A phenylalanine near the target's N terminus stood out at this site, with side chains from two binder helices gathered around it. The target was a dioxygenase from Pseudomonadaceae, possibly just one domain of it, and the binder was an 88-residue minibinder.

Target sequence: MADFESICGYHAHVYFMTSEQEQTAQWIRSQIAERYPDVRIGRWHERPVGPHSQPMYQLAFSVADMPSVLPWLMCNQRGLSILIHPETRDAYREHAEYAAWLGTPLPLNLGALPRTTS

Starting binder: GIRVNLRLAGKPGTRAYAENVALWLYHAQKEYEKTVKGSGDRQLRRAARALIRALLRRYRRERRFLSPRRVRAVEEAAARLSASDLSD

Backbone model:
């Protein structure tokens, strides 16, 4: 549905649950901020929001940054679950069909996402 | 080596999965040449190349489910990369 060339960016969601995972997630957040200043770092959500079933924060980055940010996350995810997906007009499809996971995939509440209809 | 633990959504052998693989490969290939290829960061280049190789292997299995337009987009991006860009 989405034209590949019309996609301008990606979101990554870094999930955590235990205090050890929280420390790792904080370290990733600080490393991303230092290394990739154009990445937008979202709020630290202590409680589930939207489709996300665990605490998490969002990283938002451009397609141009994807070949650097994503490989860095691959090498540094340290056992965390990270959802990565393109930003499109179809939130449901981007989380359900266009998504990728580092670490263990987590259940998502896709019913919380708007559905795009013709 | 660098392990590529990226698990794409969808079932292999479906158009939805094939489109997901194609999307990720397209962006990784196209933007690698623009940004990471000339980077002085060898670890980043190695990780980015590992990602592209893993996506390319998946793409080869799935391309028969894609439109000619999708296949052209992905393979035009791939043609711009040299063999040395994808090797260790």
């Amino acid at each position: 549905m989405a034209d590949f060339e019309s996609i301008c960016g990606y979101h990554a969601h870094v999930y955590f649950m235990t205090s050890e995972q929280e420390q790792t997630a904080q370290w990733i957040r600080s490393q991303i901020a230092e290394r990739y200043p154009d990445v937008r770092i979202g709020r630290w959500h202590e409680r589930p929001v939207g489709p996300h079933s665990q605490p998490m924060y969002q990283l938002a980055f451009s397609v141009a940054d994807m070949p650097s940010v994503l490989p860095w996350l691959m090498c540094n995810q340290r056992g965390l679950s990270i959802l990565i997906h393109p930003e499109t007009r179809d939130a449901y499809r981007e989380h359900a069909e266009y998504a990728a996971w580092l670490g263990t995939p987590l259940p998502l509440n896709l019913g919380a996402l708007p559905r795009t209809t013709s | 080596g660098i392990r590529v633990n990226l698990r794409l959504a969808g079932k292999p052998g479906t158009r939805a999965y094939a489109e997901n693989v194609a999307l990720w490969l397209y962006h990784a290939q196209k933007e690698y040449e623009k940004t990471v290829k000339g980077s002085g960061d060898r670890q980043l280049r190695r990780a980015a190349r590992a990602l592209i190789r893993a996506l390319l292997r998946r793409y080869r299995r799935e391309r028969r489910f894609l439109s000619p337009r999708r296949v052209r987009a992905v393979e035009e991006a791939a043609a711009r990369l040299s063999a040395s860009d994808l090797s260790d």

All structures and binding outcomes here were computed, not measured, with outcomes taken from a model's score of the interface.

At the start, the binder's opening loop ran alongside target Ala99 to Leu102. Helix 1 reached from target Phe4 past Tyr10 to Pro67, helix 2 lay against target Pro71 and Met74, and helix 3 met the target's N terminus. Each variant made one swap in the baseline, the best design up to that point, and was compared with it.

## Variant 1: L6K

Binder Leu6, in the opening loop, nestled against target Leu70, Ala100 and Leu102. Swapping it for lysine brought a large predicted loss. The variant could not be placed reliably on the target, probably because a charge was poorly tolerated in this hydrophobic patch.

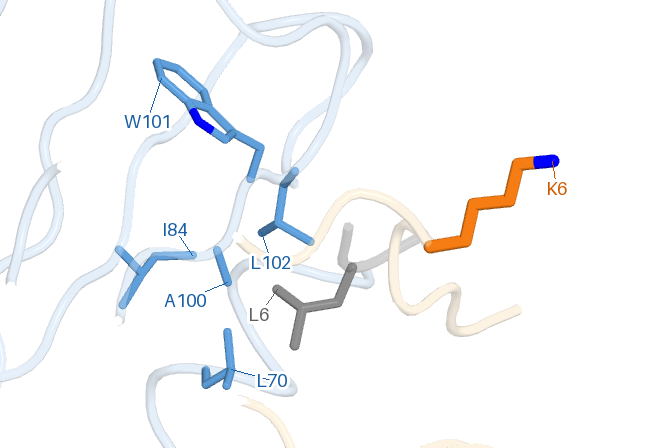
L6K overlaid on the baseline pose near target Leu70, Ala100 and Leu102, with the old side chain gray, the new one orange and target residues blue. Throughout, dashed lines are the polar contacts of just the one model drawn; the text follows the consensus of the predictions, so the two can differ.

## Variant 2: L23I

Isoleucine replaced Leu23 of helix 1, which touched target Phe4, Ile7, Pro86 and Tyr98. The predicted effect was neutral, and leucine stayed. Isoleucine reached only Phe4 and Tyr98, but binder Ala73 and Val74 now met Phe4 as well, perhaps compensating.

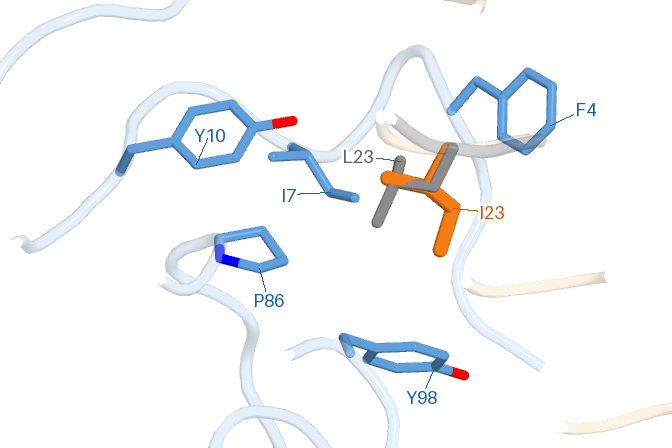
L23I among target Phe4, Ile7, Pro86 and Tyr98.

## Variant 3: N5F

The binder's loop residue Asn5 only grazed target Trp101, Leu102 and Gly103. With phenylalanine there, the variant was far inferior by the score. The ring made the same marginal contacts, offering no local explanation. Farther away, helix 2 gained some packing, while binder His27 lost its contact with target Ile7 and its hydrogen bond to target Tyr10.

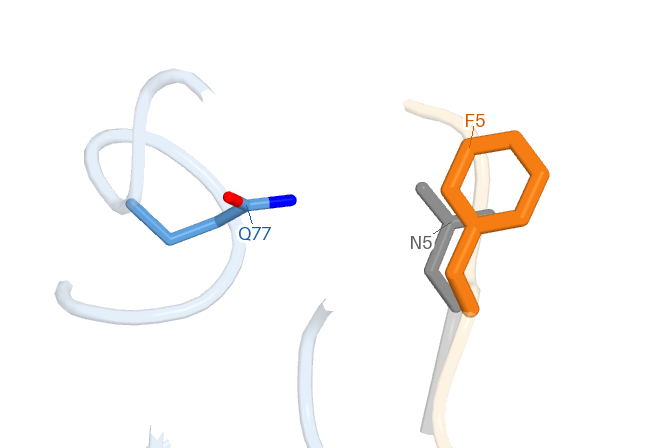
N5F with target Gln77.

## Variant 4: R69K

Arg69 in helix 3, which brushed target Asp3, became lysine. The modelled interaction was essentially unchanged, so the swap was not kept. Lysine found no lasting partner, suggesting that this peripheral position contributed little.

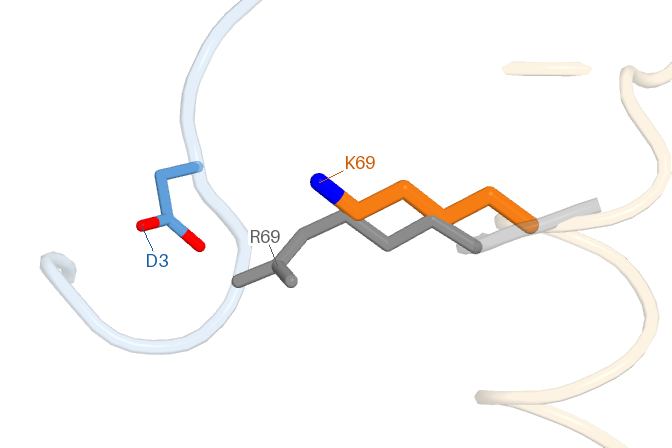
R69K near target Asp3.

## Variant 5: L8V

Binder Leu8 rested on target Ala100 before being shortened to valine. The variant was level with the baseline by the score and was set aside. Valine merely skimmed target Ala99 and Ala100. New contacts elsewhere, including binder Trp24 with target His85, may have offset the looser fit.

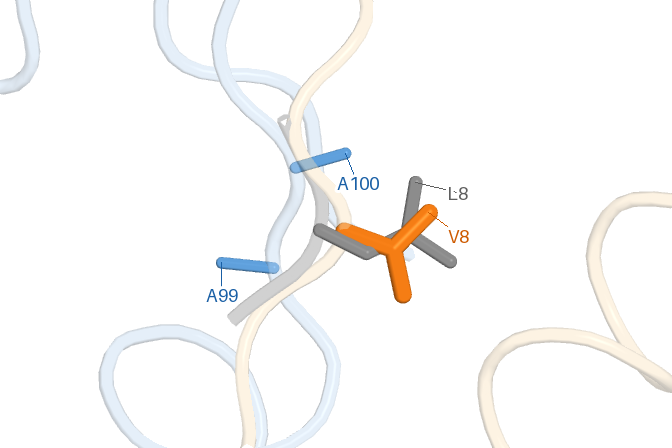
L8V beside target Ala99 and Ala100.

## Variant 6: L44F

In helix 2, Leu44 lay against target Ser68. Phenylalanine in its place made the modelled interaction much weaker. The ring settled on target Pro71, while binder His27 lost both packing and hydrogen bonding with target Tyr10. The extra bulk may have shifted the binder enough to disturb helix 1.

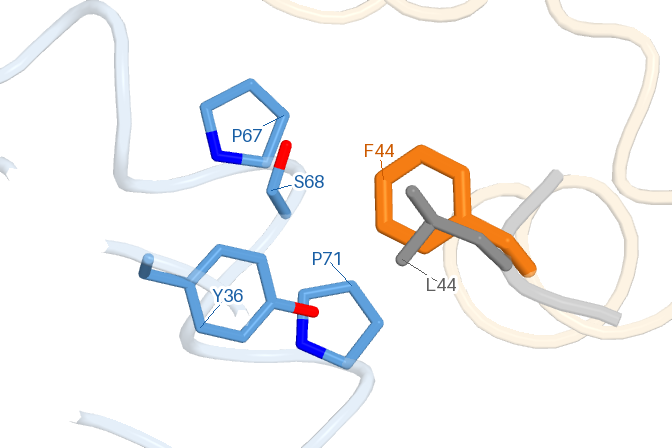
L44F with target Pro67, Ser68 and Pro71.

## Variant 7: V4A

Val4 in the binder's loop contacted target Met74 and was trimmed to alanine. The predicted effect was strongly negative. Alanine still reached Met74 but presumably buried less of it, and binder Val36 parted from target Ser68.

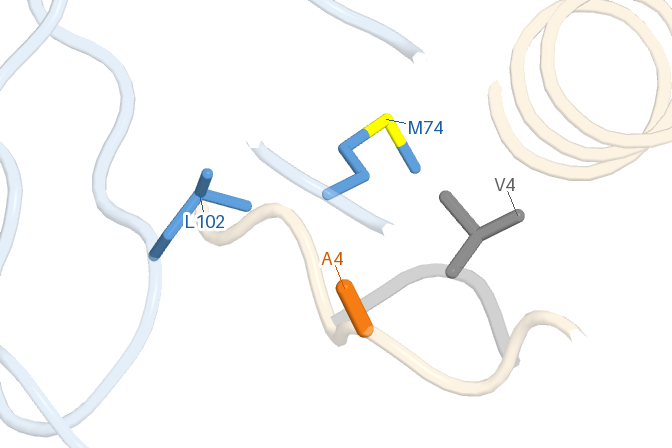
V4A near target Met74 and Leu102.

## Variant 8: V4W

The same binder valine, on target Met74, was next enlarged to tryptophan. This too was a large predicted loss. The indole touched Met74, but binder His27 came away from target Tyr10 and Val63. Taken with the alanine result, this suggested a space best filled by a medium-sized side chain.

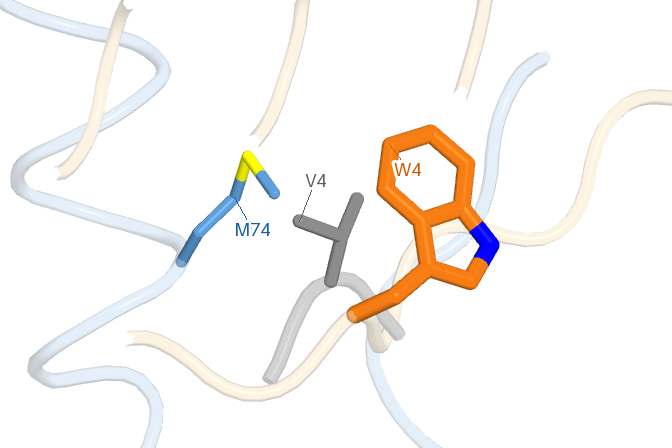
V4W against target Met74.

## Variant 9: R70S

Arg70 of helix 3 leaned on target Phe4 and hydrogen-bonded to the backbone of target Ala2. The serine variant was inferior by the score. Serine made only faint contact with target Met1 and was probably too short to replace what arginine supplied in this baseline.

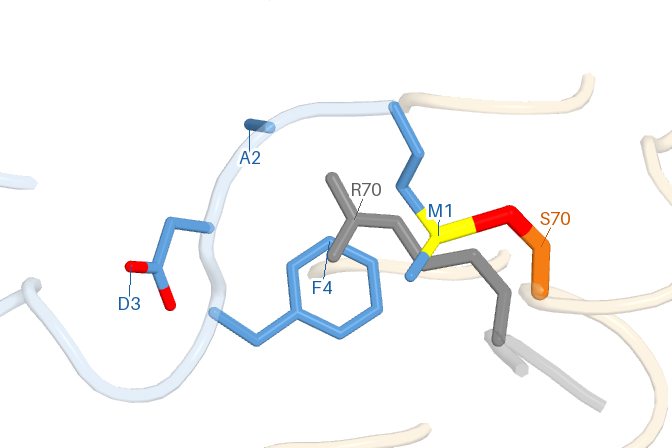
R70S beside target Met1 through Phe4.

## Variant 10: L51G

Glycine replaced Leu51, which extended from helix 2 onto target Leu70, Pro71 and Met74. The modelled interaction became far weaker. Those contacts vanished, and binder Leu6 also let go of Leu70. Removing the side chain likely left a hydrophobic gap, and glycine may have destabilized the helix as well.

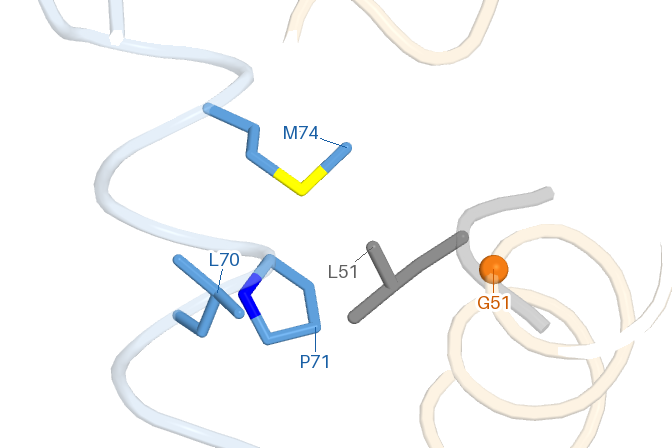
L51G facing target Leu70, Pro71 and Met74.

## Variant 11: V36F

Val36, late in helix 1, touched target Pro67 and Ser68. Phenylalanine produced no clear predicted change and was not adopted. It kept the Pro67 contact, while binder Leu44 picked up target Pro71 and Trp72. There seemed to be room here for a larger nonpolar group.

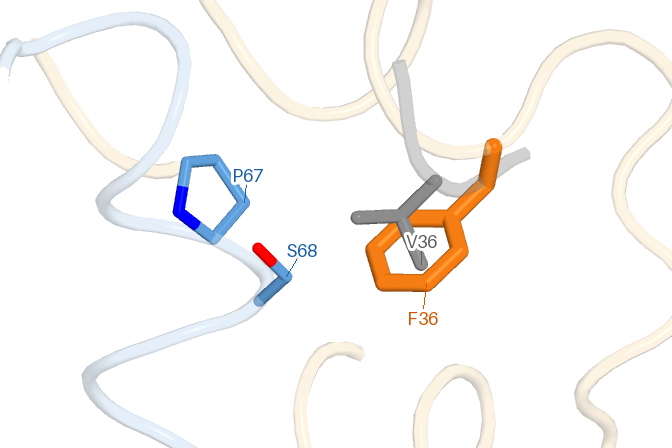
V36F beside target Pro67 and Ser68.

## Variant 12: Y26I

Tyr26 in helix 1 lay across target Phe4 and Glu5, hydrogen-bonding to the latter. The swap to isoleucine had a negative predicted effect. Only the Phe4 contact survived, so the cost plausibly came from losing a flat ring with a polar group able to reach the glutamate.

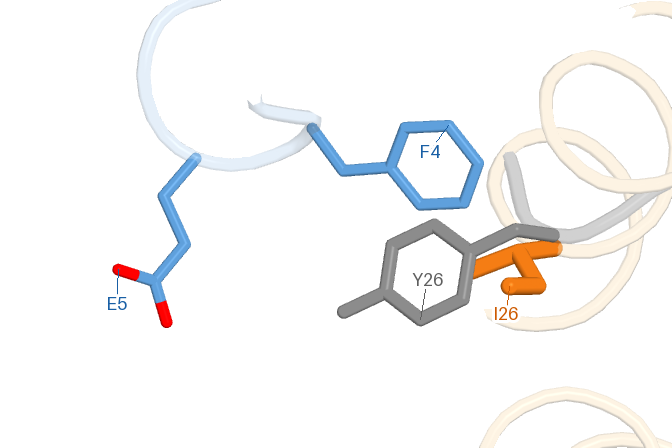
Y26I with target Phe4 and Glu5.

## Variant 13: V36T

Binder Val36, against target Pro67 and Ser68, was exchanged for the similarly shaped threonine. The result was a predicted loss. Threonine hydrogen-bonded to the Pro67 backbone, but valine's packing disappeared, along with some contacts elsewhere. The new bond apparently did not repay the lost nonpolar contact.

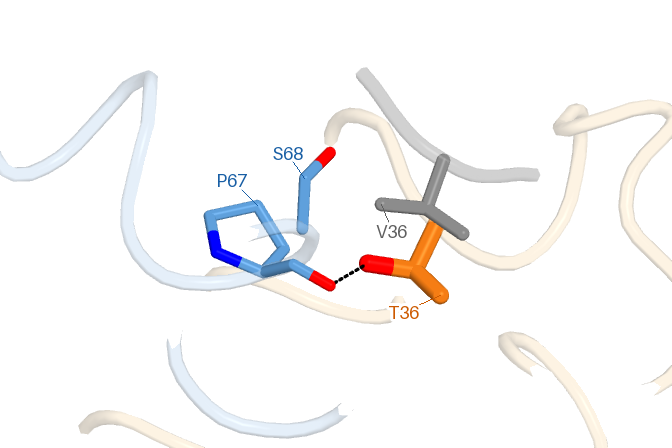
V36T near target Pro67 and Ser68.

## Variant 14: E31Y

Glu31 of helix 1 sat against target Val63, Ala64 and Pro67. With tyrosine there, the modelled interaction got stronger, and this variant became the baseline. Tyrosine touched the same residues. All are nonpolar, so an aromatic ring probably suited them better than a carboxylate, which is costly to remove from water.

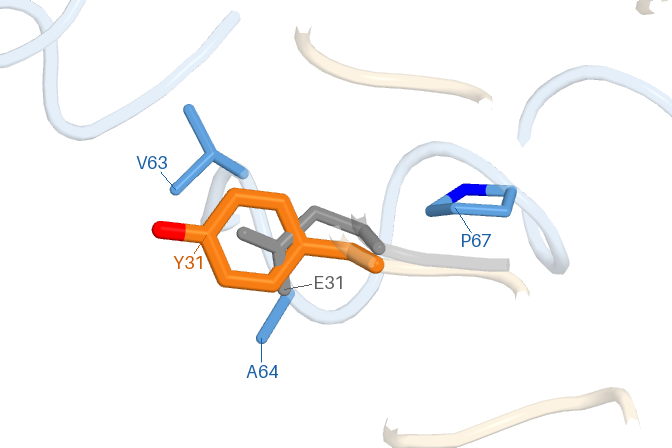
E31Y against target Val63, Ala64 and Pro67.

## Variant 15: V36K

With E31Y in place, lysine replaced binder Val36, which still touched target Pro67 and Ser68. The variant was inferior by the score. Lysine held no stable contact, although binder Lys34 and Thr35 reached target Ala64 and Pro67, respectively. Alongside the phenylalanine and threonine results, this pointed to a preference for nonpolar side chains here.

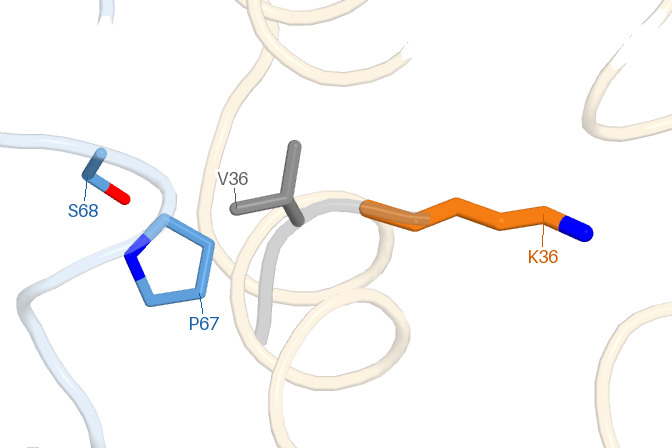
V36K with target Pro67 and Ser68.

## Variant 16: Y32L

Tyr32 in helix 1 scarcely reached target Pro67. Swapping it for leucine gave a predicted gain, and Y32L joined E31Y in the baseline. Leucine tucked against target Met66, Pro67 and Pro71, while binder Tyr31 also met Met66 and binder Thr35 hydrogen-bonded to the Pro67 backbone. Despite some contacts lost elsewhere, the smaller side chain seemed to let the two helices fit together better.

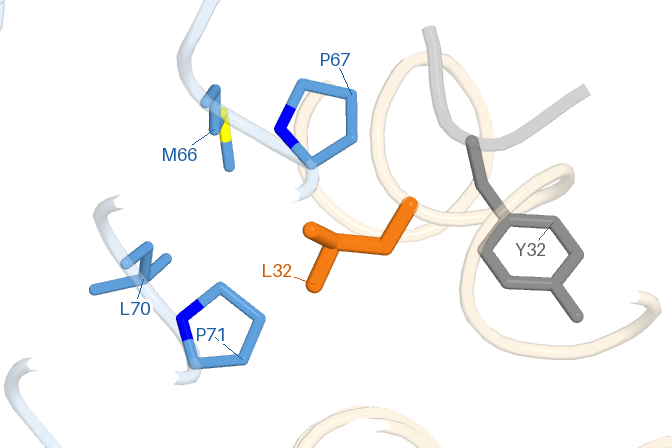
Y32L among target Met66, Pro67, Leu70 and Pro71.

## Variant 17: Y26H

In the new baseline, binder Tyr26 touched target Phe4 and Glu5 without its earlier hydrogen bond. Histidine had a neutral predicted effect and was not retained. It stayed on Phe4 and hydrogen-bonded to Glu5, which also formed a salt bridge with binder Lys30. Unlike isoleucine, a polar aromatic ring appeared able to stand in for tyrosine.

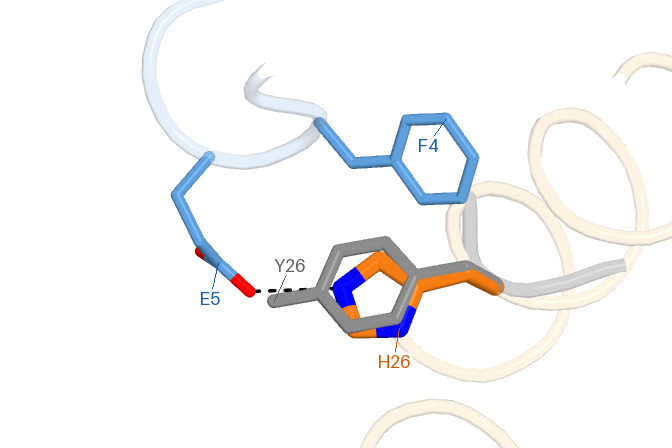
Y26H beside target Phe4 and Glu5.

## Variant 18: R70A

Binder Arg70, now resting on target Met1 and Phe4, was cut back to alanine. The two designs were comparable by the score, and arginine remained. Alanine hardly reached either residue. The contrast with R70S may reflect the changed baseline, in which arginine no longer had a hydrogen bond to target Ala2 to lose, or alanine's greater preference for helices.

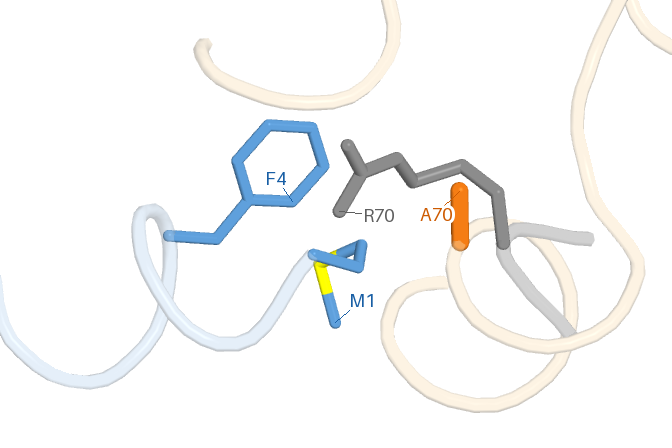
R70A near target Met1 and Phe4.

## Variant 19: Q43E

Gln43 of helix 2, in glancing contact with target Cys75, became glutamate. The modelled interaction held steady, and the baseline stood. Glutamate stayed equally peripheral, so its charge probably remained in solvent.

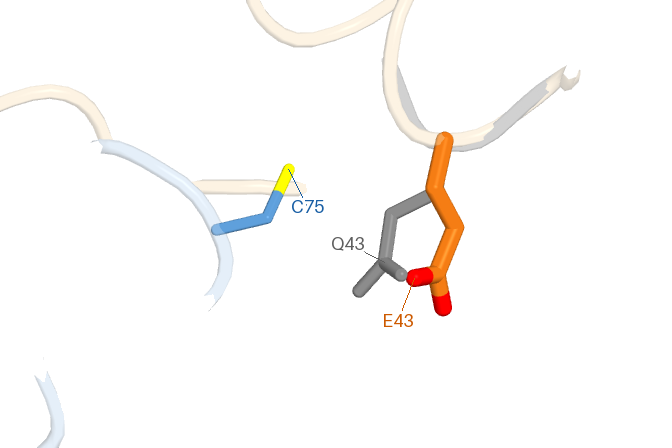
Q43E near target Cys75.

## The resulting design

The best design carried E31Y and Y32L. It was far superior to the start by the score, and its interface was predicted with confidence.

Final binder: GIRVNLRLAGKPGTRAYAENVALWLYHAQKYLEKTVKGSGDRQLRRAARALIRALLRRYRRERRFLSPRRVRAVEEAAARLSASDLSD

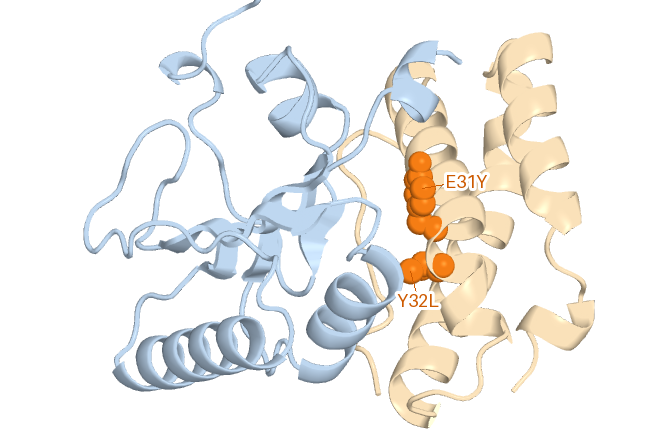
The final complex, with the target pale blue, the binder pale orange and the E31Y and Y32L side chains as orange spheres.

The predictions favored well-fitted nonpolar packing along target Val63 to Met74: an aromatic ring at binder position 31, leucine at 32, a nonpolar residue at 36, and the original Val4, Leu6 and Leu51. Near target Phe4 and Glu5, they favored a polar aromatic at binder position 26 and accepted leucine or isoleucine at 23.

The modelled interface also rested on residues that were never swapped. Binder Arg7 and Ala9 paired their backbones with target Trp101 and Ala99, binder Asn20 and Trp24 hydrogen-bonded to the target backbone from Glu97 to Ala99, and binder His27 hydrogen-bonded to target Tyr10. That last bond was missing in several variants with large predicted losses, though its own contribution was never isolated.

In the binder, the predictions argued against lysine at 6, glycine at 51, much smaller or larger residues at 4, phenylalanine at 5 or 44, isoleucine at 26, polar side chains at 36 and, at least in the starting design, serine at 70.